# Tuning a minibinder against 2-pyrone-4,6-dicarboxylic acid hydrolase

An exposed protein backbone needs hydrogen-bond partners, while nonpolar side chains need cover from water. This site on bacterial 2-pyrone-4,6-dicarboxylic acid hydrolase presents both problems, with strands running beside a helix that mixes greasy and charged residues. The binder is a 63-residue minibinder.

Target sequence: MVDALPREPLMELAERIAPLGWHIVIYFEAPELPELYDFFAALPTPVVVDHMGRPDISKPVDGPEFELFIRLMRENENFWSKVTCPERLSRQGPPHYDDVAPFARRVVEEFPNRVLWGTDWPHPNLKSHMPDDAWLVDFIPKIATTPQLQHKLLVDNPMRLYWPEEHKGEAQ

Starting binder: MLLKFSRVYIFPKNPSDEPKLYDILKDVLMKWYEENDDDKVSEKEIEEMVEEFIKQIIKFERQ

Predicted complex (target, then binder):
């Protein structure tokens, strides 16, 4: 059974699908990013990074590991990040996820127009993307600290990425 | 160098575009292995790679 591709054909695939308006989601563990950085940064489609590049939450939010992910986002305007439901990263757990929140807040504040809420994107119904009330009360205000940031995270950003034709009037 | 299927998901603009993804990926892999391999990867093996990659996308969408 085959479970891997050569990178070069994947780059060619990305070049062929970019004019079609398709996007790519990437998943990696944070220690893998130094080796994969140049390959990912060269992708010509919109790129969505799952789980903020899976930082080790025991390390500083301003430490070199997360700074490399922040640099990837900062230098590449086609990159977006999910700030997903934090149970996959958290050691402290619900309802507040205080160990994950600083990482997610940094991404939301530095890249307010390129962050997304939700775990099961790629063909979302917009209504199915909305967080339930517990997330809206307990976690999302910690990471998107103004109504404007919350509206971007939950509405504007997913509409722009997933339904760009419905948003072309707003981009004017 | 190889990249595991679990590291990359390709999302067509519309779900109905999945057959187009199959054709594009097969064409790209057929061309690459013909140009860069010593003939150890068959067309059947390439089709298997493409089918497994597509299954990853379908599995993700059904969560």
């Amino acid at each position: 059974m085959v479970d891997a591709l050569p990178r070069e054909p994947l780059m060619e695939l990305a070049e062929r699908i970019a004019p079609l308006g398709w996007h790519i989601v990437i998943y990696f563990e944070a220690p893998e990013l130094p080796e994969l950085y140049d390959f990912f940064a060269a992708l010509p489609t919109p790129v969505v990074v799952d789980h903020m590049g899976r930082p080790d939450i025991s390390k500083p939010v301003d430490g070199p590991e997360f700074e490399l992910f922040i640099r990837l986002m900062r230098e590449n305007e086609n990159f977006w990040s999910k700030v997903t439901c934090p149970e996959r990263l958290s050691r402290q757990g619900p309802p507040h996820y205080d160990d994950v929140a600083p990482f997610a807040r940094r991404v939301v504040e530095e890249f307010p127009n390129r962050v997304l809420w939700g775990t099961d994107w790629p063909h979302p119904n917009l209504k199915s993307h909305m967080p339930d009330d517990a997330w809206l009360v307990d976690f999302i205000p910690k990471i998107a600290t103004t109504p404007q940031l919350q509206h971007k995270l939950l509405v504007d950003n997913p509409m722009r990425l997933y339904w760009p034709e419905e948003h072309k009037g707003e981009a004017q | 160098m190889l990249l595991k299927f679990s590291r990359v998901y390709i999302f067509p603009k519309n779900p109905s575009d999945e057959p187009k993804l199959y054709d594009i990926l097969k064409d790209v892999l057929m061309k690459w292995y013909e140009e860069n391999d010593d003939d150890k990867v068959s067309e059947k093996e390439i089709e298997e790679m493409v089918e497994e990659f597509i299954k990853q996308i379908i599995k993700f969408e059904r969560q």

All structures and binding effects here come from calculation, not experiment. Each variant is built on and compared with the baseline, the best design so far. Swaps are always in the binder, and the residues they contact belong to the target.

## V8A

Val8, in the binder's second strand, only grazes Ile24 and Val25. With alanine there, predicted binding is weaker. Ala8 packs against target Leu10, but binder Met1 and Leu3 lose their backbone hydrogen bonds to the target. Valine suits strands better than alanine and may help position the neighboring segment.

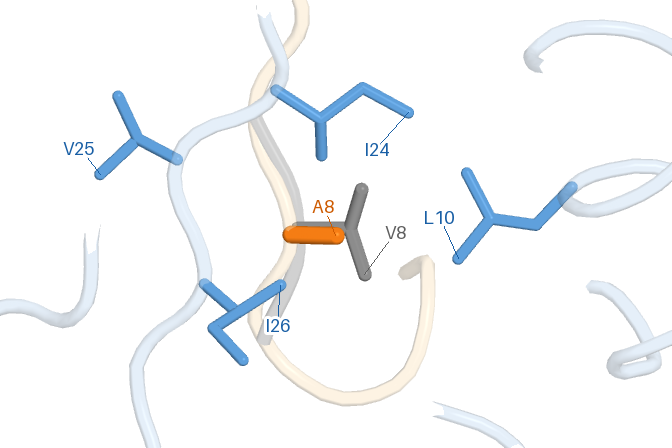
V8A beside target Leu10, Ile24, Val25 and Ile26, with the old side chain gray, the new one orange and target residues blue. Each close-up shows one of several predicted models, with close polar atoms joined by dashes; some don't hold up in repeat predictions, and the text doesn't count them.

## Y9K/F11I

In the same strand, Tyr9 and Phe11 make backbone hydrogen bonds to Val25 and His23, respectively, and Phe11 packs on His23, Val25 and Pro122. The variant is a better predicted binder and becomes the baseline. Both positions keep their contacts, and binder Ile10 now reaches target Trp22. Isoleucine's preference for strands may help, but neither swap can be credited alone.

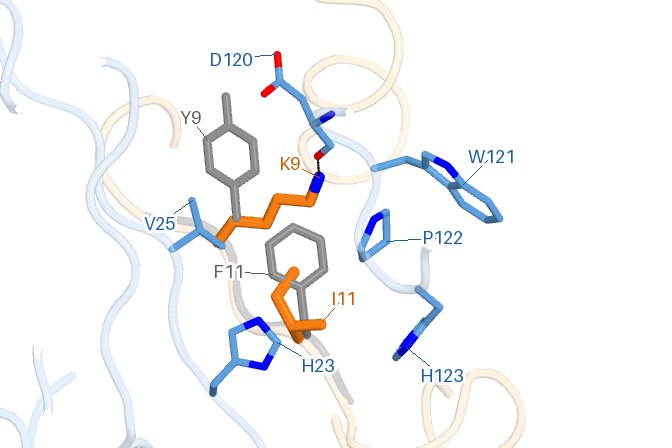
Y9K/F11I with target His23, Val25 and Asp120 through His123.

## Q56S

Gln56, in the binder's second helix, has no steady target contact. Serine is favored by the calculation, so the baseline now carries Y9K/F11I/Q56S. Ser56 makes no steady contact either, and binder Trp32 loses target Pro6, so the contacts do not explain the gain.

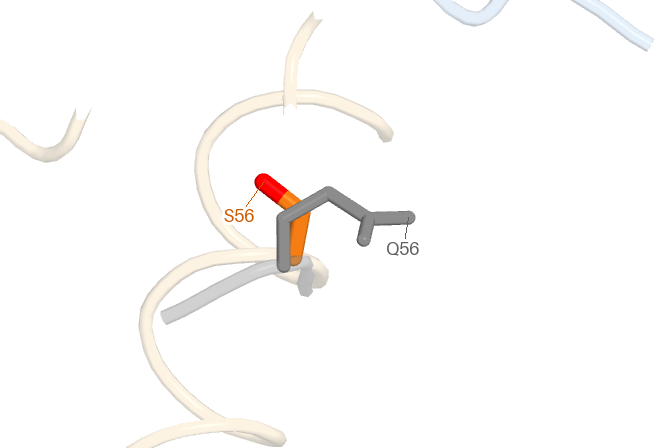
Q56S, with no target residue near enough to draw.

## W32Y/K59R

Trp32, in the first helix, rests on Glu8 and Pro9, while Lys59, in the second, has no lasting partner. Predicted binding is about the same, and the baseline stays. Tyr32 keeps both contacts and adds Pro6, and Arg59 remains unengaged. Binder Lys31 gains a salt bridge to target Glu12 without a net benefit.

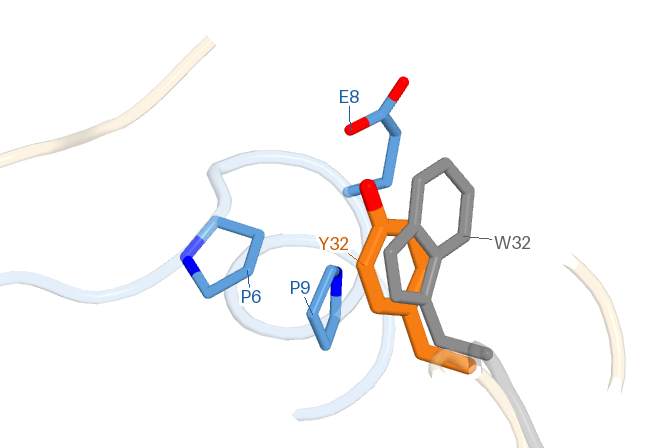
W32Y near target Pro6, Glu8 and Pro9.

## W32Y

Here tyrosine alone replaces the tryptophan lying over Glu8 and Pro9. The score is essentially unchanged. Tyr32 again covers Pro6, Glu8 and Pro9, suggesting that either aromatic ring offers a suitable flat face for these prolines.

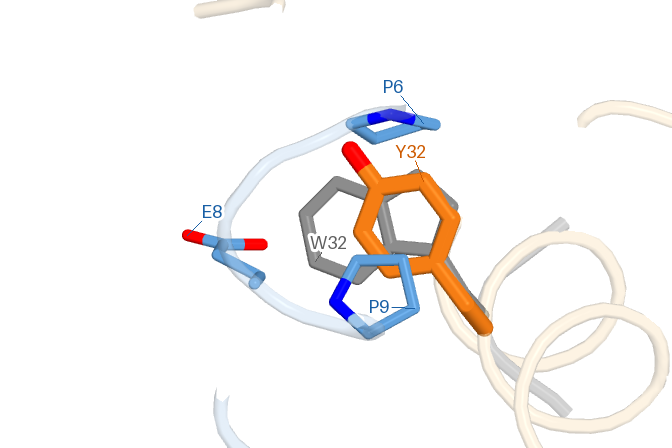
The single W32Y swap against target Pro6, Glu8 and Pro9.

## L3E

Leu3, in the first strand, hydrogen-bonds to the backbone of Leu5 and packs on Leu10 and Phe39. Glutamate makes predicted binding far weaker. The pose shifts, Glu3 finds no steady partner, and binder Met1 and Leu2 lose target contacts too. A carboxylate is costly to strip of water, which probably keeps it out of this nonpolar patch.

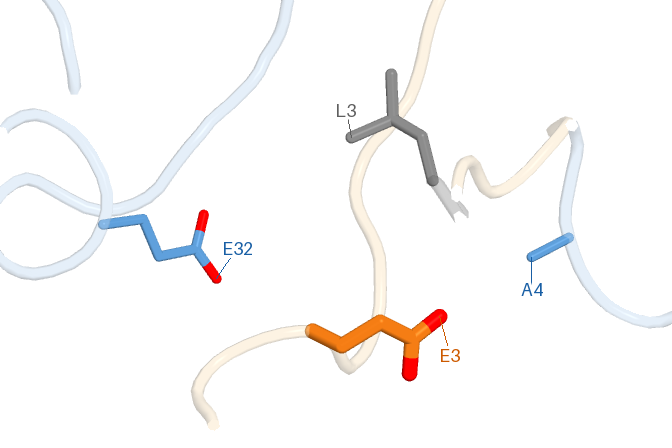
L3E near target Ala4 and Glu32, with the old binder laid onto the new pose.

## S6V/I10V

Ser6, in a loop, brushes Tyr27, and the strand residue Ile10 packs on Leu13, Ile17, Trp22 and Ile24. This pair is inferior by the score. In a shifted pose, Val6 bonds to the backbone of target Leu5 and packs on Leu10 and Phe40, much as binder Leu3 does in the baseline. Val10 makes only glancing contacts, and binder Met1 and Leu2 lose contacts. The rearrangement may be the cost, though either swap could contribute.

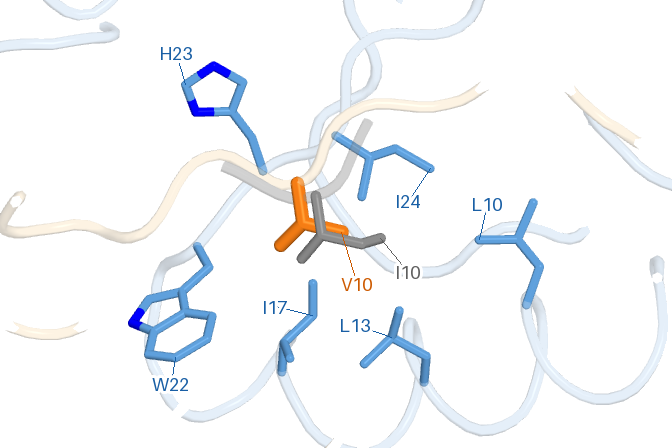
I10V among target Leu10, Leu13, Ile17, Trp22, His23 and Ile24.

## F5L/P12W

Phe5, in a loop, covers Val2, Asp3, Ala4 and Leu5 and bonds to the Asp3 backbone. Pro12, also in a loop, touches Trp22. The result is a much poorer predicted binder. The new leucine keeps the hydrogen bond but packs only on target Ala4 and Leu5. Trp12 still meets target Trp22, while binder Ile10 loses it. Reduced coverage, the loss of proline's rigidity, or both could be responsible.

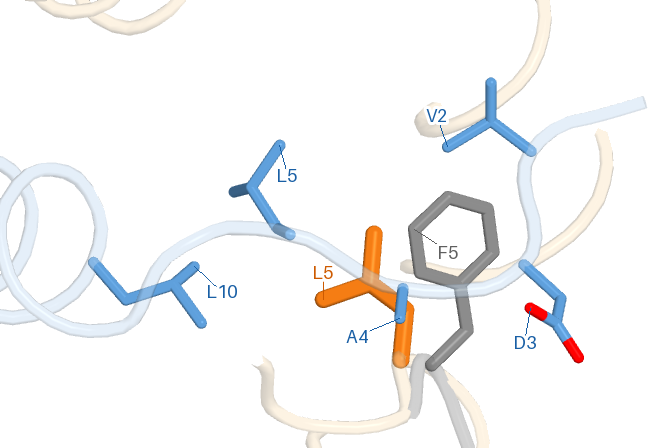
F5L with target Val2 through Leu5 and Leu10.

## F53I

Phe53 reaches from the second helix to Leu5. The calculation disfavors isoleucine. Ile53 hardly reaches that leucine, binder Leu29 loses it, and binder Leu3 loses target Phe39. The large ring probably supports a nonpolar cluster that a smaller side chain cannot hold together.

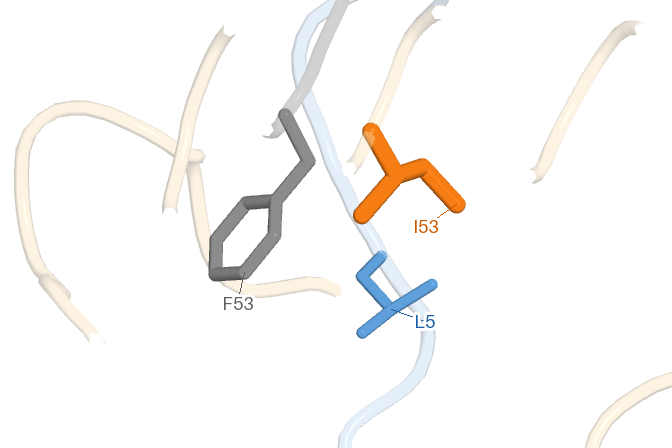
F53I beside target Leu5.

## L3E/S6V

This variant replaces both Leu3, which contacts Leu5, Leu10 and Phe39, and Ser6, which skims Tyr27. Predicted binding is weaker, though less severely than with L3E alone. The pose shifts, with Glu3 touching target Pro6 and forming a salt bridge to target Arg7. Val6 again takes up Leu5, Leu10 and Phe40, and so may partly substitute for the missing leucine.

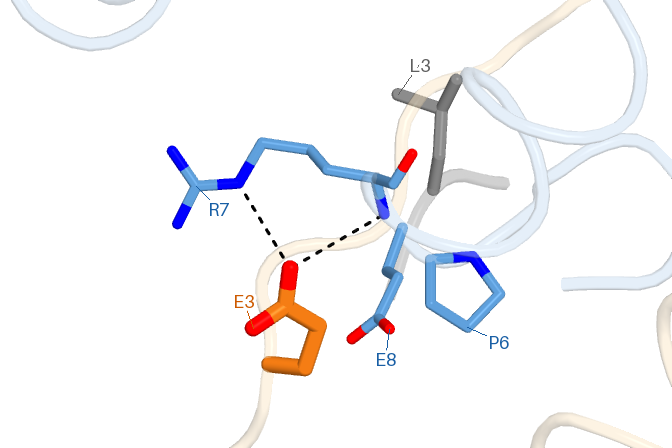
L3E near target Pro6, Arg7 and Glu8, with the old binder laid onto the new pose.

## D27N

Asp27, in the first helix, forms a salt bridge with Arg16. Asparagine is neither favored nor disfavored by the calculation. It hydrogen-bonds to Arg16, while binder Lys31 pairs with target Glu12. These contacts may offset the lost charge pair.

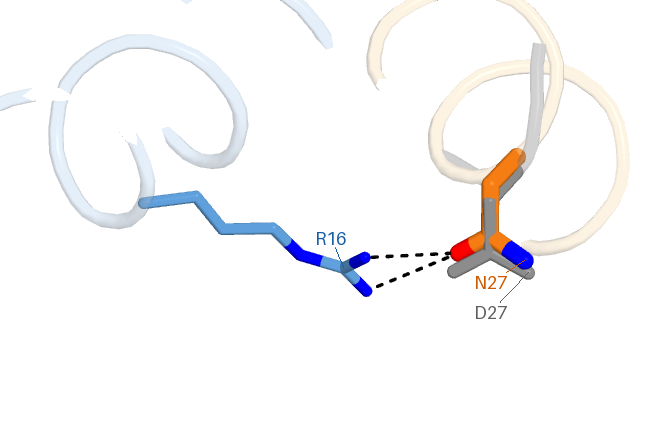
D27N facing target Arg16.

## E48S

Glu48, in the second helix, has no stable target partner. With serine, predicted binding holds about level. Ser48 has no partner either, consistent with a position that contributes little to the interface.

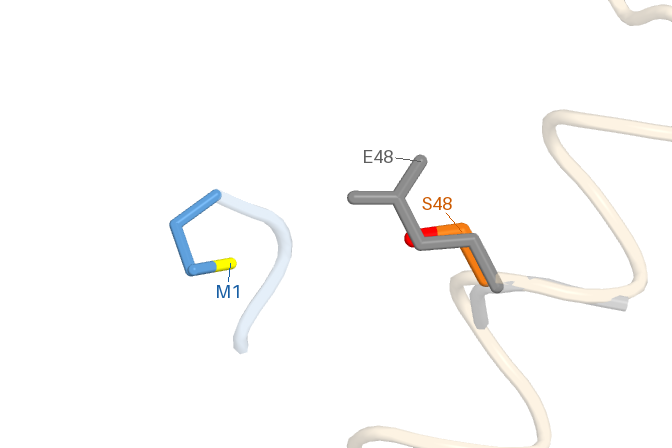
E48S near target Met1.

## E48Y

The same unengaged Glu48 now becomes tyrosine. The variant is a comparable predicted binder. Tyr48 reaches target Val2, but a contact so near the chain's end may be too exposed to add much.

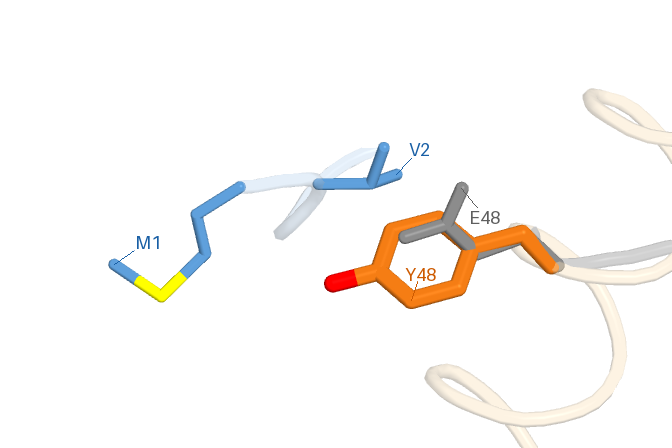
E48Y near target Met1 and Val2.

## I10V/W32Y

Ile10 sits against Leu13, Ile17, Trp22 and Ile24, and Trp32 against Glu8 and Pro9. Swapping both leaves the score about even. Val10 keeps only Ile17 and Trp22, but binder Leu25 picks up target Leu13, and Tyr32 adds Pro6. Since W32Y alone is neutral, valine seems tolerable at position 10, which points toward S6V, or the combination, as the trouble in S6V/I10V.

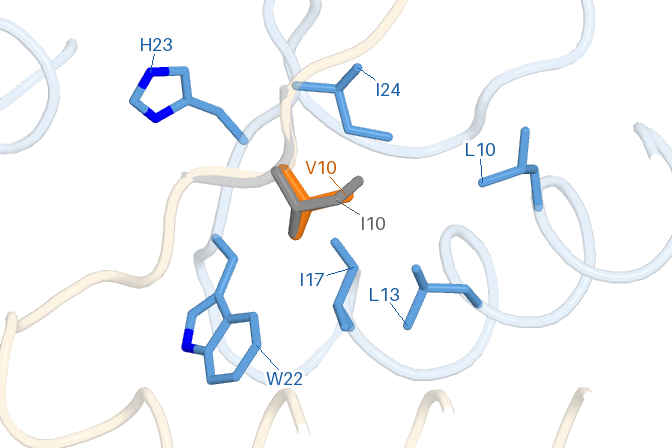
I10V, from the I10V/W32Y variant, with target Leu10, Leu13, Ile17, Trp22, His23 and Ile24.

## L21Y

Leu21, in the first helix, packs against Leu13 and Trp22. Tyrosine is strongly disfavored by the calculation. Tyr21 retains Trp22 but loses Leu13, and binder Arg7 and Met49 also lose contacts. Its rigid ring and polar hydroxyl probably fit poorly in a space suited to leucine.

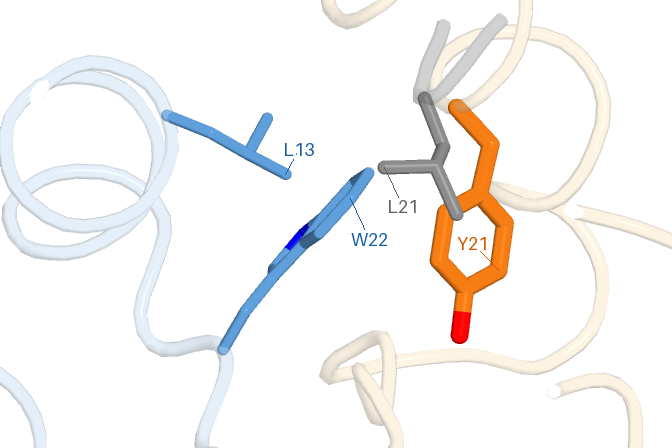
L21Y with target Leu13 and Trp22.

## D27T

Threonine replaces Asp27, the salt-bridge partner of Arg16. Predicted binding hardly moves. Thr27 makes little contact with Arg16, while binder Val28 gains target Leu13 and binder Lys31 pairs with target Glu12. Together with D27N, this suggests the original salt bridge is dispensable, perhaps because water competes for both charges.

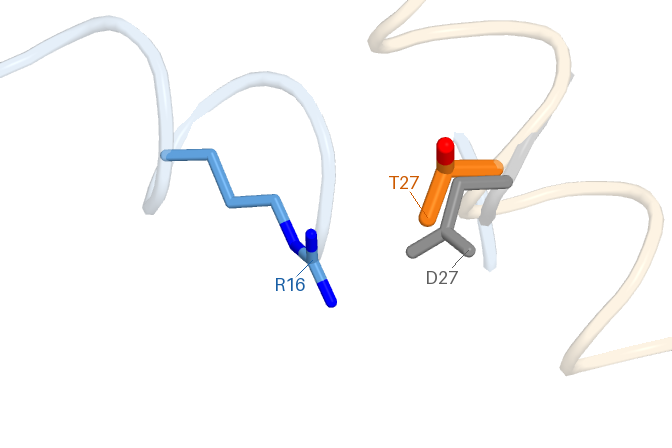
D27T beside target Arg16.

## R7K

The binder's loop residue Arg7 bonds to the Tyr27 backbone, packs on Tyr27 and Phe28, and forms a salt bridge with Glu32. Lysine gives a similar predicted binder. It loses the packing but keeps the hydrogen bond and salt bridge, which may be what matters most here.

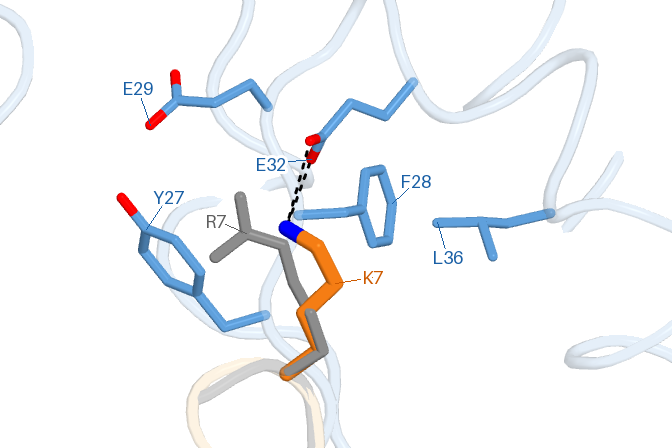
R7K with target Tyr27, Phe28, Glu29, Glu32 and Leu36.

## F53L

Leucine replaces Phe53, the ring resting on Leu5. This variant is far inferior by the score. Leu53 touches target Val2 instead, and binder Phe5 loses its packing on Val2 and Asp3. As with isoleucine, nonpolar character seems insufficient without the ring's size and shape.

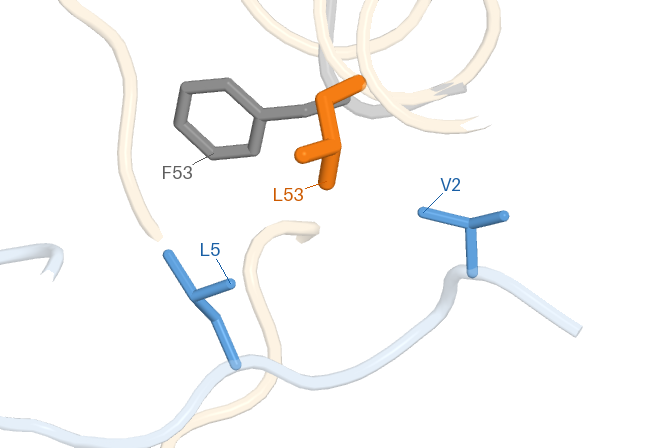
F53L with target Val2 and Leu5.

## The design with Y9K/F11I/Q56S

The best design carries these three swaps. Its predicted binding is far stronger than that of the starting binder, and its interface is modelled with confidence.

Final binder: MLLKFSRVKIIPKNPSDEPKLYDILKDVLMKWYEENDDDKVSEKEIEEMVEEFIKSIIKFERQ

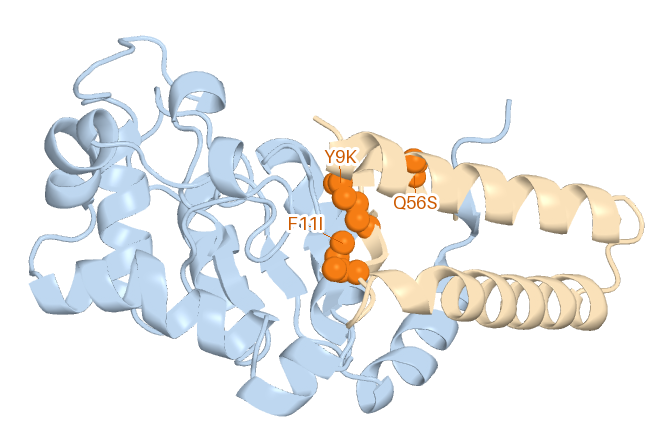
The final complex, with the target pale blue, the binder pale orange and side chains that differ from the start as orange spheres.

## What this target wants

The predictions favor backbone pairing along two stretches. Binder positions 1, 3 and 5 bond to target Arg7, Leu5 and Asp3, and positions 7, 9 and 11 bond to target Tyr27, Val25 and His23.

Around that framework, they favor well-fitted nonpolar side chains in the binder: Leu3 against target Leu10 and Phe39, Leu21 against target Leu13 and Trp22, and Phe53 against target Leu5. Binder Val8, Phe5 and Pro12 are also worth keeping, although the last two are tested only together. The calculation prefers Lys9 with Ile11, and Ser56, for reasons the contacts leave unclear.

The binder has more freedom elsewhere, with arginine or lysine at 7, isoleucine or valine at 10, tryptophan or tyrosine at 32, and several polar options at 27 and 48. The predictions argue against a negative charge at 3, alanine at 8, tyrosine at 21, smaller aliphatic residues at 53, and combinations that shift the pose and pull the first strand from its partners.